# Nanobody replacements against a DUF7479 domain-containing protein

The target is a DUF7479 domain-containing protein from Thermodesulfobacteriota.

Target sequence: MDHENSTPLEMEPDVRNLLEQRGIRVEDVRRTLSVTDKEHLFHTNKATGHRLAYVISPKVTYWVEYALEEGYYRIFNAYSHRMKILEGFNLPSKKEPQETDWFCARCLVPLALATVKLAYLDETFAVDLPSCPTCQRVLISEENAVVKMAMAERMLEDK

Starting nanobody: QVQLQESGGGLVQAGGSLRLSCTTSGFTLDDYYMSWFRQAPGEEREFVGAIFWKNGDTYYADSVKGRFTISRDNAKNTFYLQMNSLKTEDTAVYYCAAISISKVNLPNPEAYDYWGQGTQVTVSS

The predicted pose of the binder on its target:
């Protein structure tokens, strides 16, 4: 526990600025990695080997793209959304998925499209998302979180 | 003319250790996952573990986690399987294999582009 809190994070100035603009603190990043990295609760990018991790929480889910280097985490990106991923409701999608750039690092298999439930402000949404067919961890892309989900969150908040 | 060649197989007593090597030639490894599979008589090939060449990240099947370690030597285009705490169930022909990053499905032998000829590992009780 103390050892994980002491693991250095490294990020370039433009990444640091992006996280500041998004209201994502270093502590949010560190907390996400502390519960996911050792348990292999991340997706791996097929081309770069970058890891993409998240932790479901009641208020904000943080997504962190990173690599583990000798003795530190290099952070490439982070984003967030307020819609809550509802566990236990995933159903295999009837649509055939396009191949994603990511595979599940815990289960070592490609992601498959599943119908996933998201919740925000008393509304529930059924959305087809890439998910691990074994452990059901989902993939929410930066574009989905930052553009599409953010727009829907604001619309619900303005009602 | 891609070549993969395993070496280091043999007979070992249960509880013992053995190190396998896979030497590669004829291609650039950075765009590949390099993997170990094993096959016991009458069984299908089983994924053992893999390493992503570009960054050195390793992945293991549950049956070998904590006992087997994969490492690489970039200068020699060689990667290794260090097998510790061997069990009779580990007896198999061990294969190294390479899969392109574009096709990644690590446990599925049918996705792999290149294979070695295999080396026998026998664990006696």
């Amino acid at each position: 526990m103390d050892h994980e809190n002491s693991t250095p994070l490294e990020m370039e100035p433009d990444v640091r600025n992006l996280l500041e603009q998004r209201g994502i603190r270093v502590e949010d990043v560190r907390r996400t990695l502390s519960v996911t990295d050792k348990e292999h609760l991340f997706h791996t990018n097929k081309a770069t080997g970058h890891r993409l991790a998240y932790v479901i929480s009641p208020k904000v889910t943080y997504w962190v793209e990173y690599a583990l280097e000798e003795g530190y985490y290099r952070i490439f990106n982070a984003y967030s959304h307020r819609m809550k991923i509802l566990e236990g409701f995933n159903l295999p999608s009837k649509k055939e998925p396009q191949e994603t750039d990511w595979f599940c690092a815990r289960c070592l298999v490609p992601l498959a499209l599943a119908t996933v439930k998201l919740a925000y402000l008393d509304e529930t949404f059924a959305v087809d998302l890439p998910s691990c067919p074994t452990c059901q961890r989902v993939l929410i892309s930066e574009e989905n979180a930052v553009v599409k989900m953010a727009m829907a969150e604001r619309m619900l908040e303005d009602k | 003319q891609v070549q993969l060649q395993e070496s280091g197989g043999g007979l070992v007593q249960a509880g013992g250790s053995l190190r396998l090597s896979c030497t590669t030639s004829g291609f650039t490894l950075d765009d590949y996952y390099m993997s170990w599979f094993r096959q016991a008589p009458g069984e299908e090939r089983e994924f053992v573990g893999a390493i992503f060449w570009k960054n050195g990240d390793t992945y293991y099947a549950d049956s070998v986690k904590g006992r087997f370690t994969i490492s690489r030597d970039n200068a020699k285009n060689t990667f290794y399987l260090q097998m510790n705490s061997l069990k009779t169930e580990d007896t198999a022909v061990y294969y190294c294999a390479a899969i392109s990053i574009s096709k990644v499905n690590l446990p599925n032998p049918e996705a792999y582009d290149y294979w070695g000829q295999g080396t026998q590992v026998t664990v006696s009780s």

Every structure and binding outcome here is computed, and none is measured.

## 1. V104M

What does V104M, in the nanobody's CDR3, do to the starting design?

Predicted binding is reduced. V104 rests against target K46 and F103, whereas the methionine variant has no reliable placement. A compact, branched side chain may fit here better than a long, flexible one. The starting design remains the parent.

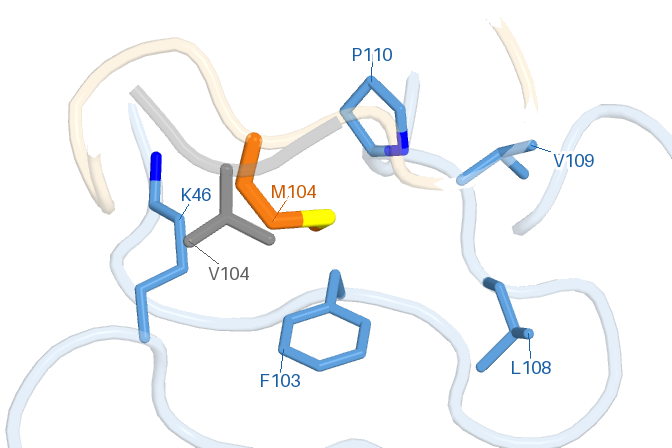
V104M near target K46, F103, L108, V109 and P110, with the old side chain gray, the new one orange and target residues blue. Only one of the repeated predictions is pictured each time, with dashes for its possible hydrogen bonds; some don't hold up in repeat predictions, and the text doesn't count them.

## 2. I101V

How does I101V, also in CDR3, compare with the parent?

Predicted binding is improved. Valine is one carbon smaller than isoleucine yet still touches target K46 and A47. It may fit more easily, though the unchanged contacts do not explain the gain. This variant becomes the parent.

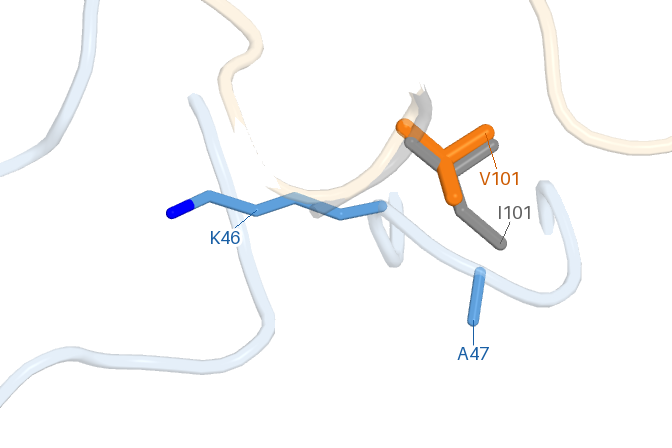
I101V beside target K46 and A47.

## 3. P107W

What follows from P107W in CDR3?

The modelled interaction gets much weaker. P107 lies against target L108 and V109, and with tryptophan no convincing complex forms. Proline restricts the backbone, so replacing it may disturb the loop's shape as well as its packing.

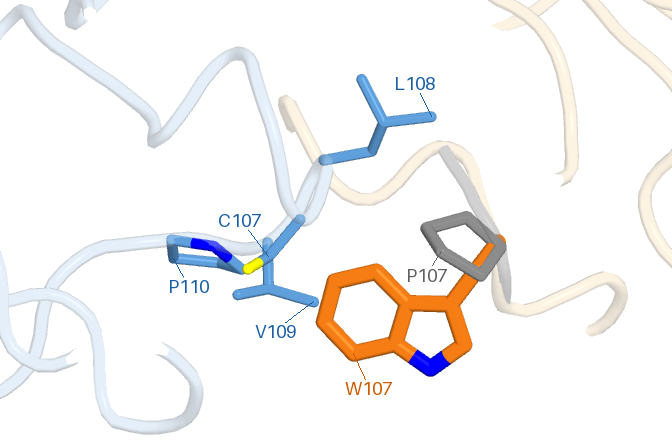
P107W laid onto the parent's pose, with target C107, L108, V109 and P110.

## 4. F52Y

Does F52Y in CDR2 help or hurt?

It is expected to hurt greatly. F52 covers target A47, T48 and G49, but the tyrosine variant cannot be placed with confidence. Its added hydroxyl may be hard to accommodate so close to the target's backbone.

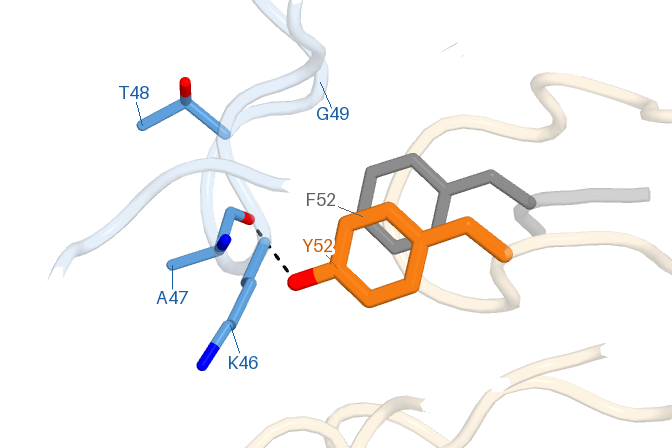
F52Y beside target K46, A47, T48 and G49.

## 5. D30S

What is the effect of D30S in CDR1?

The modelled interaction gets stronger. Neither aspartate nor serine keeps a steady contact with the target, but binder Y59 gains a hydrogen bond to target T44. Any benefit of removing the charge is probably indirect. The new parent is I101V+D30S.

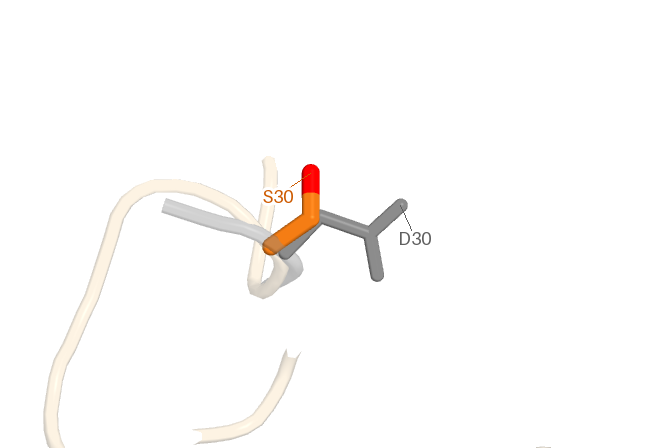
D30S, with no target residue close enough to draw.

## 6. N55S

How does the design fare with N55S in CDR2?

It is far less likely to bind, by the model. N55 only grazes target T48 and G49, yet serine leaves the binding position uncertain. Such light contact does not explain the loss; asparagine may help shape the CDR2 turn.

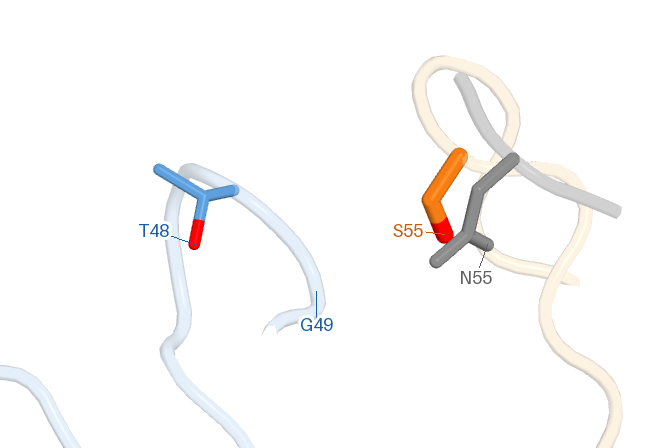
N55S near target T48 and G49.

## 7. Y33N

What happens with Y33N in CDR1?

Predicted binding is sharply reduced. In the parent, Y33 hydrogen-bonds to the backbone of target K46 and leans on target F103. Asparagine yields no dependable complex, plausibly because it lacks both tyrosine's reach and its ring.

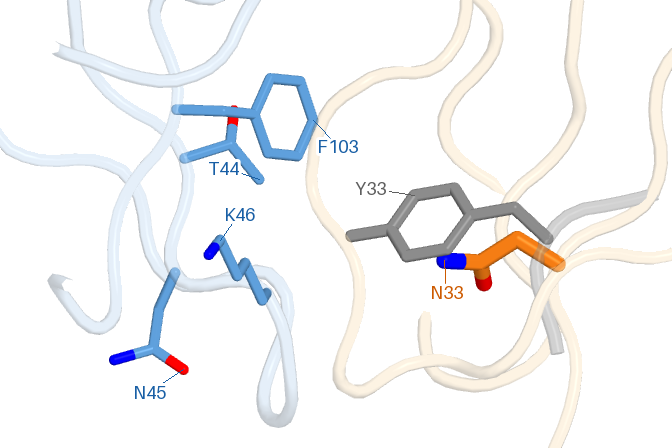
Y33N laid onto the parent's pose, with target T44, N45, K46 and F103.

## 8. Y33D

What does Y33D do at the same position?

This variant is far inferior by the score. Aspartate might seem a partner for target K46, but tyrosine's hydrogen bond goes to that lysine's backbone. No clear binding mode emerges, and a short, charged group probably replaces neither that bond nor the packing against target F103.

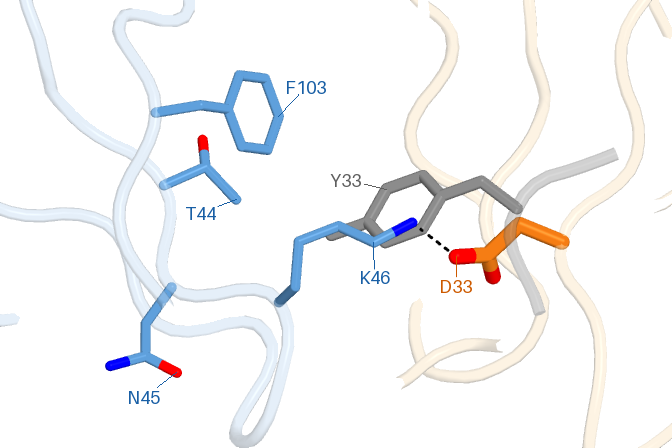
Y33D beside target T44, N45, K46 and F103.

## 9. N105M

How does N105M in CDR3 affect the design?

The modelled interaction becomes far weaker. N105 sits against target P110, and the methionine variant finds no settled position. Although a nonpolar chain could suit a proline neighbour, asparagine's size or backbone preferences may matter more.

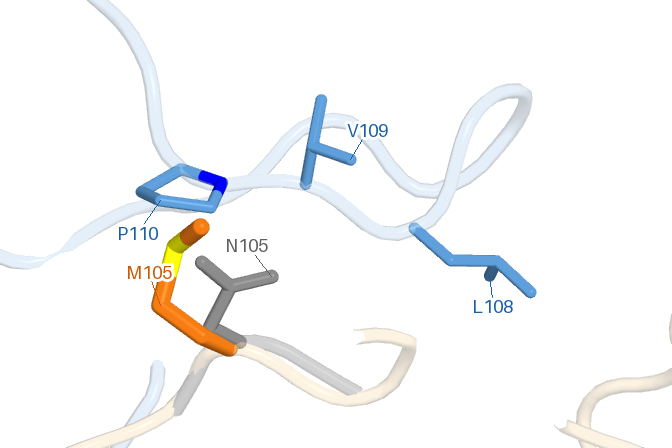
N105M laid onto the parent's pose, with target L108, V109 and P110.

## 10. L106F

What comes of L106F in CDR3?

The variant is more likely to bind, by the model. Like leucine, phenylalanine touches target F103 and L108 and makes a backbone-to-backbone hydrogen bond with L108. Elsewhere, binder F52 leaves target T48, binder P107 leaves target L108, and binder Y59 loses its bond to target T44. The broad ring may cover the hydrophobic patch well enough to outweigh these losses. The parent is now I101V+D30S+L106F.

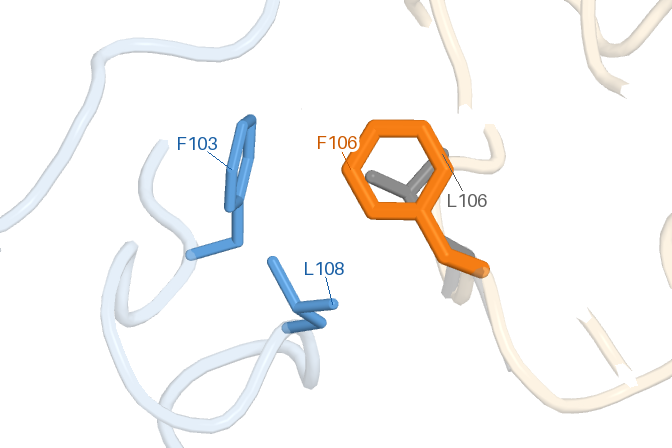
L106F beside target F103 and L108.

## 11. F52W

Where does F52W in CDR2 stand against this parent?

It is far inferior by the score. F52 contacts target A47 and G49, while tryptophan meets T48 and G49 as the nanobody shifts. Binder Y33 loses its bond to the target K46 backbone, and binder V101 loses target A47. The larger ring seems to push its neighbours out of register.

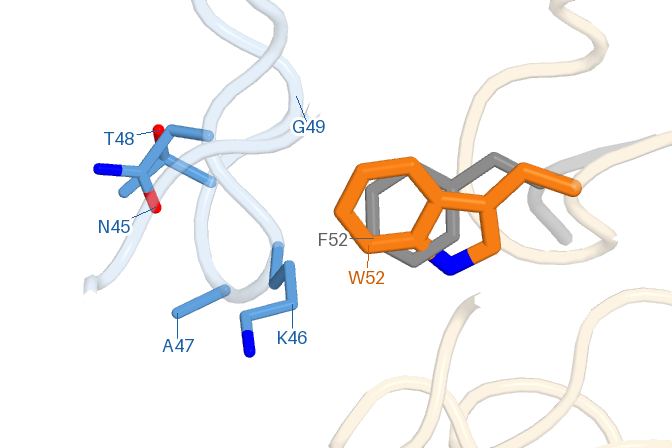
F52W near target N45, K46, A47, T48 and G49.

## 12. V101Q

What is expected of V101Q in CDR3?

Predicted binding is greatly reduced. Valine touches target A47, whereas glutamine holds no lasting contact and the binder moves. A longer, polar side chain is probably a poor match for alanine's methyl group.

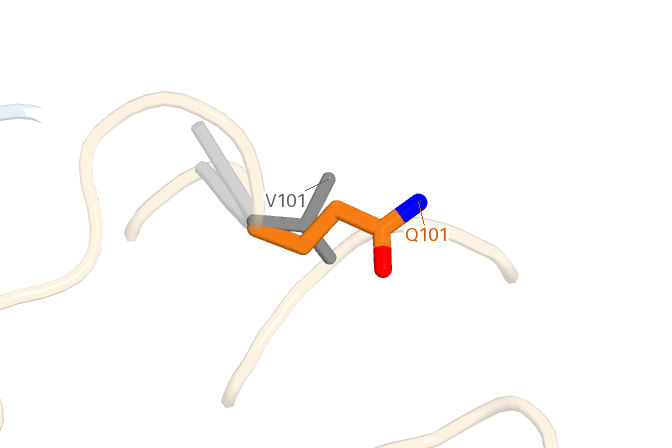
V101Q with the parent laid onto the new pose and no target residue close enough to draw.

## 13. Y33I

Does Y33I in CDR1 help or hurt?

It is expected to hurt badly. Y33 packs against target K46 and F103 and bonds to the K46 backbone; with isoleucine, no trustworthy arrangement appears. Taken with Y33N and Y33D, this suggests that neither polarity nor hydrophobicity alone can stand in for tyrosine.

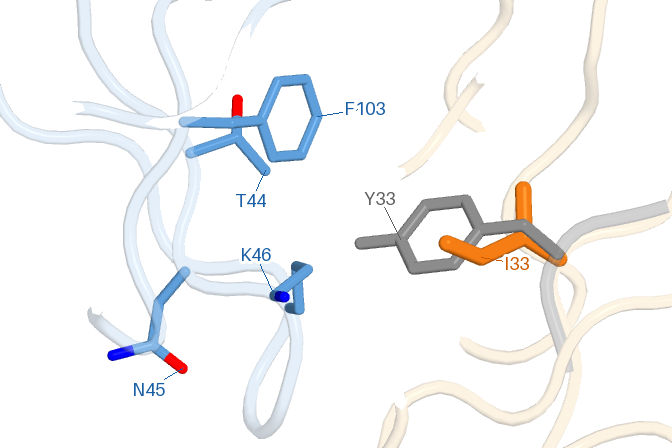
Y33I beside target T44, N45, K46 and F103.

## 14. P107V

How does the parent respond to P107V in CDR3?

The modelled interaction weakens greatly. Proline contacts target V109, and the valine variant has no well-defined placement. Since both small valine and bulky tryptophan do poorly, proline's backbone constraint is a likelier explanation than size.

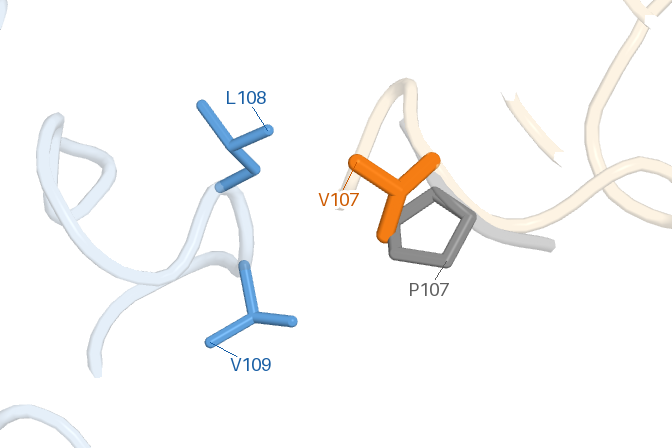
P107V laid onto the parent's pose, with target L108 and V109.

## 15. F106I

What does F106I in CDR3 change?

Predicted binding is much reduced. Isoleucine keeps target F103 but loses both the packing and the backbone hydrogen bond with target L108. Binder P107 regains target L108, while binder V101 loses target A47. Leucine and phenylalanine both support the bond, so isoleucine's branching next to the backbone may be the obstacle.

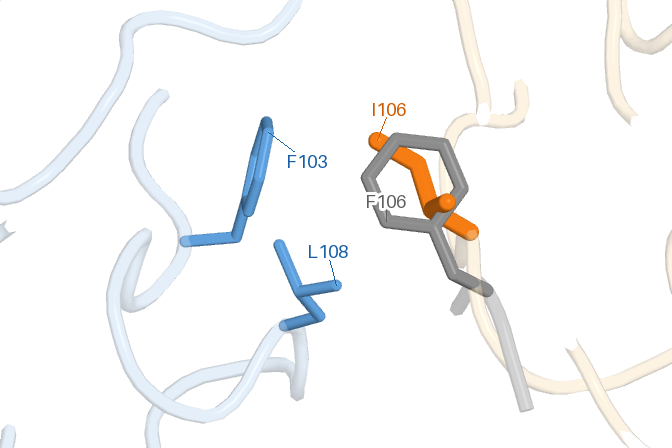
F106I beside target F103 and L108.

## 16. F52R

What results from F52R in CDR2?

The variant is much less likely to bind, by the model. Phenylalanine lies on target A47 and G49, which offer no counter-charge to arginine, and the variant gives no credible complex. Tyrosine, tryptophan and arginine all add size and a polar group, which suggests a tight, nonpolar site.

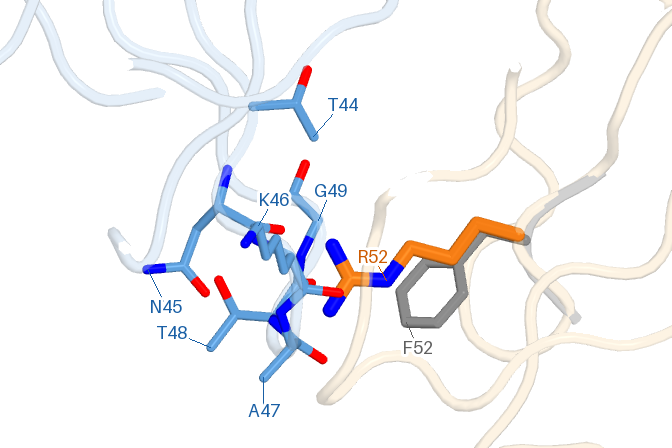
F52R laid onto the parent's pose, with target T44, N45, K46, A47, T48 and G49.

## 17. D57S

How does D57S in CDR2 compare with the parent?

The modelled interaction is far weaker. D57 forms a salt bridge with target R51, which neutral serine cannot do, and the variant's position becomes uncertain. The charge pair probably helps anchor CDR2.

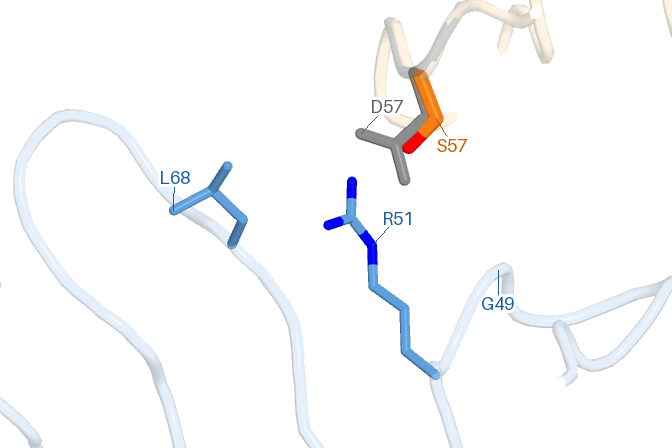
D57S laid onto the parent's pose, with target G49, R51 and L68.

## What this target wants from a binder

The best design is D30S+I101V+L106F. Its predicted binding is greatly improved over the start, and its interface is modelled with moderate confidence.

Final sequence: QVQLQESGGGLVQAGGSLRLSCTTSGFTLSDYYMSWFRQAPGEEREFVGAIFWKNGDTYYADSVKGRFTISRDNAKNTFYLQMNSLKTEDTAVYYCAAISVSKVNFPNPEAYDYWGQGTQVTVSS

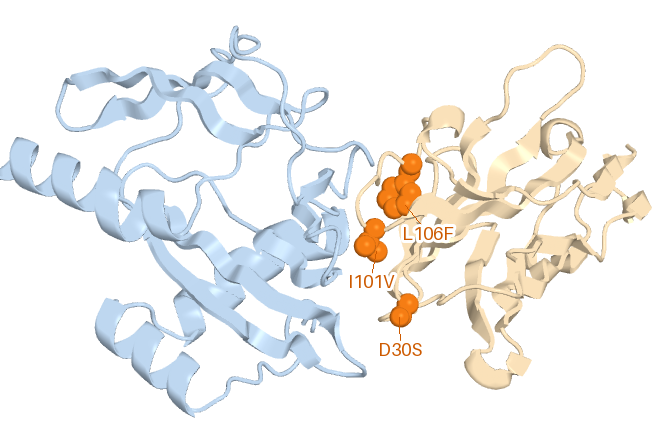
The whole final complex, with the target pale blue, the binder pale orange and the side chains of D30S+I101V+L106F as orange spheres.

The predictions favor hydrophobic cover for target F103 and L108. At binder position 106, phenylalanine does best, keeping a backbone hydrogen bond to target L108 that isoleucine loses. Binder Y33 supplies a ring against target F103 and a hydrogen bond to the target K46 backbone, while compact V104 touches both residues. Binder Y59 and framework F47 also line this patch, though neither is tested by replacement.

Around the patch, the model prefers binder F52 on target A47 and G49, small nonpolar V101 on target A47, and acidic D57 opposite target R51. It also favors keeping binder N105 against target P110 and rigid P107 against target V109. Binder S30 and N55 are preferred despite little or no direct contact.

The replacements expected to hurt are those that enlarge binder position 52, remove the tyrosine at 33, lengthen 104 or 105, put a long polar chain at 101, or branch next to the backbone at 106. The predictions likewise argue against giving up N55, the charge of D57 or the ring of P107.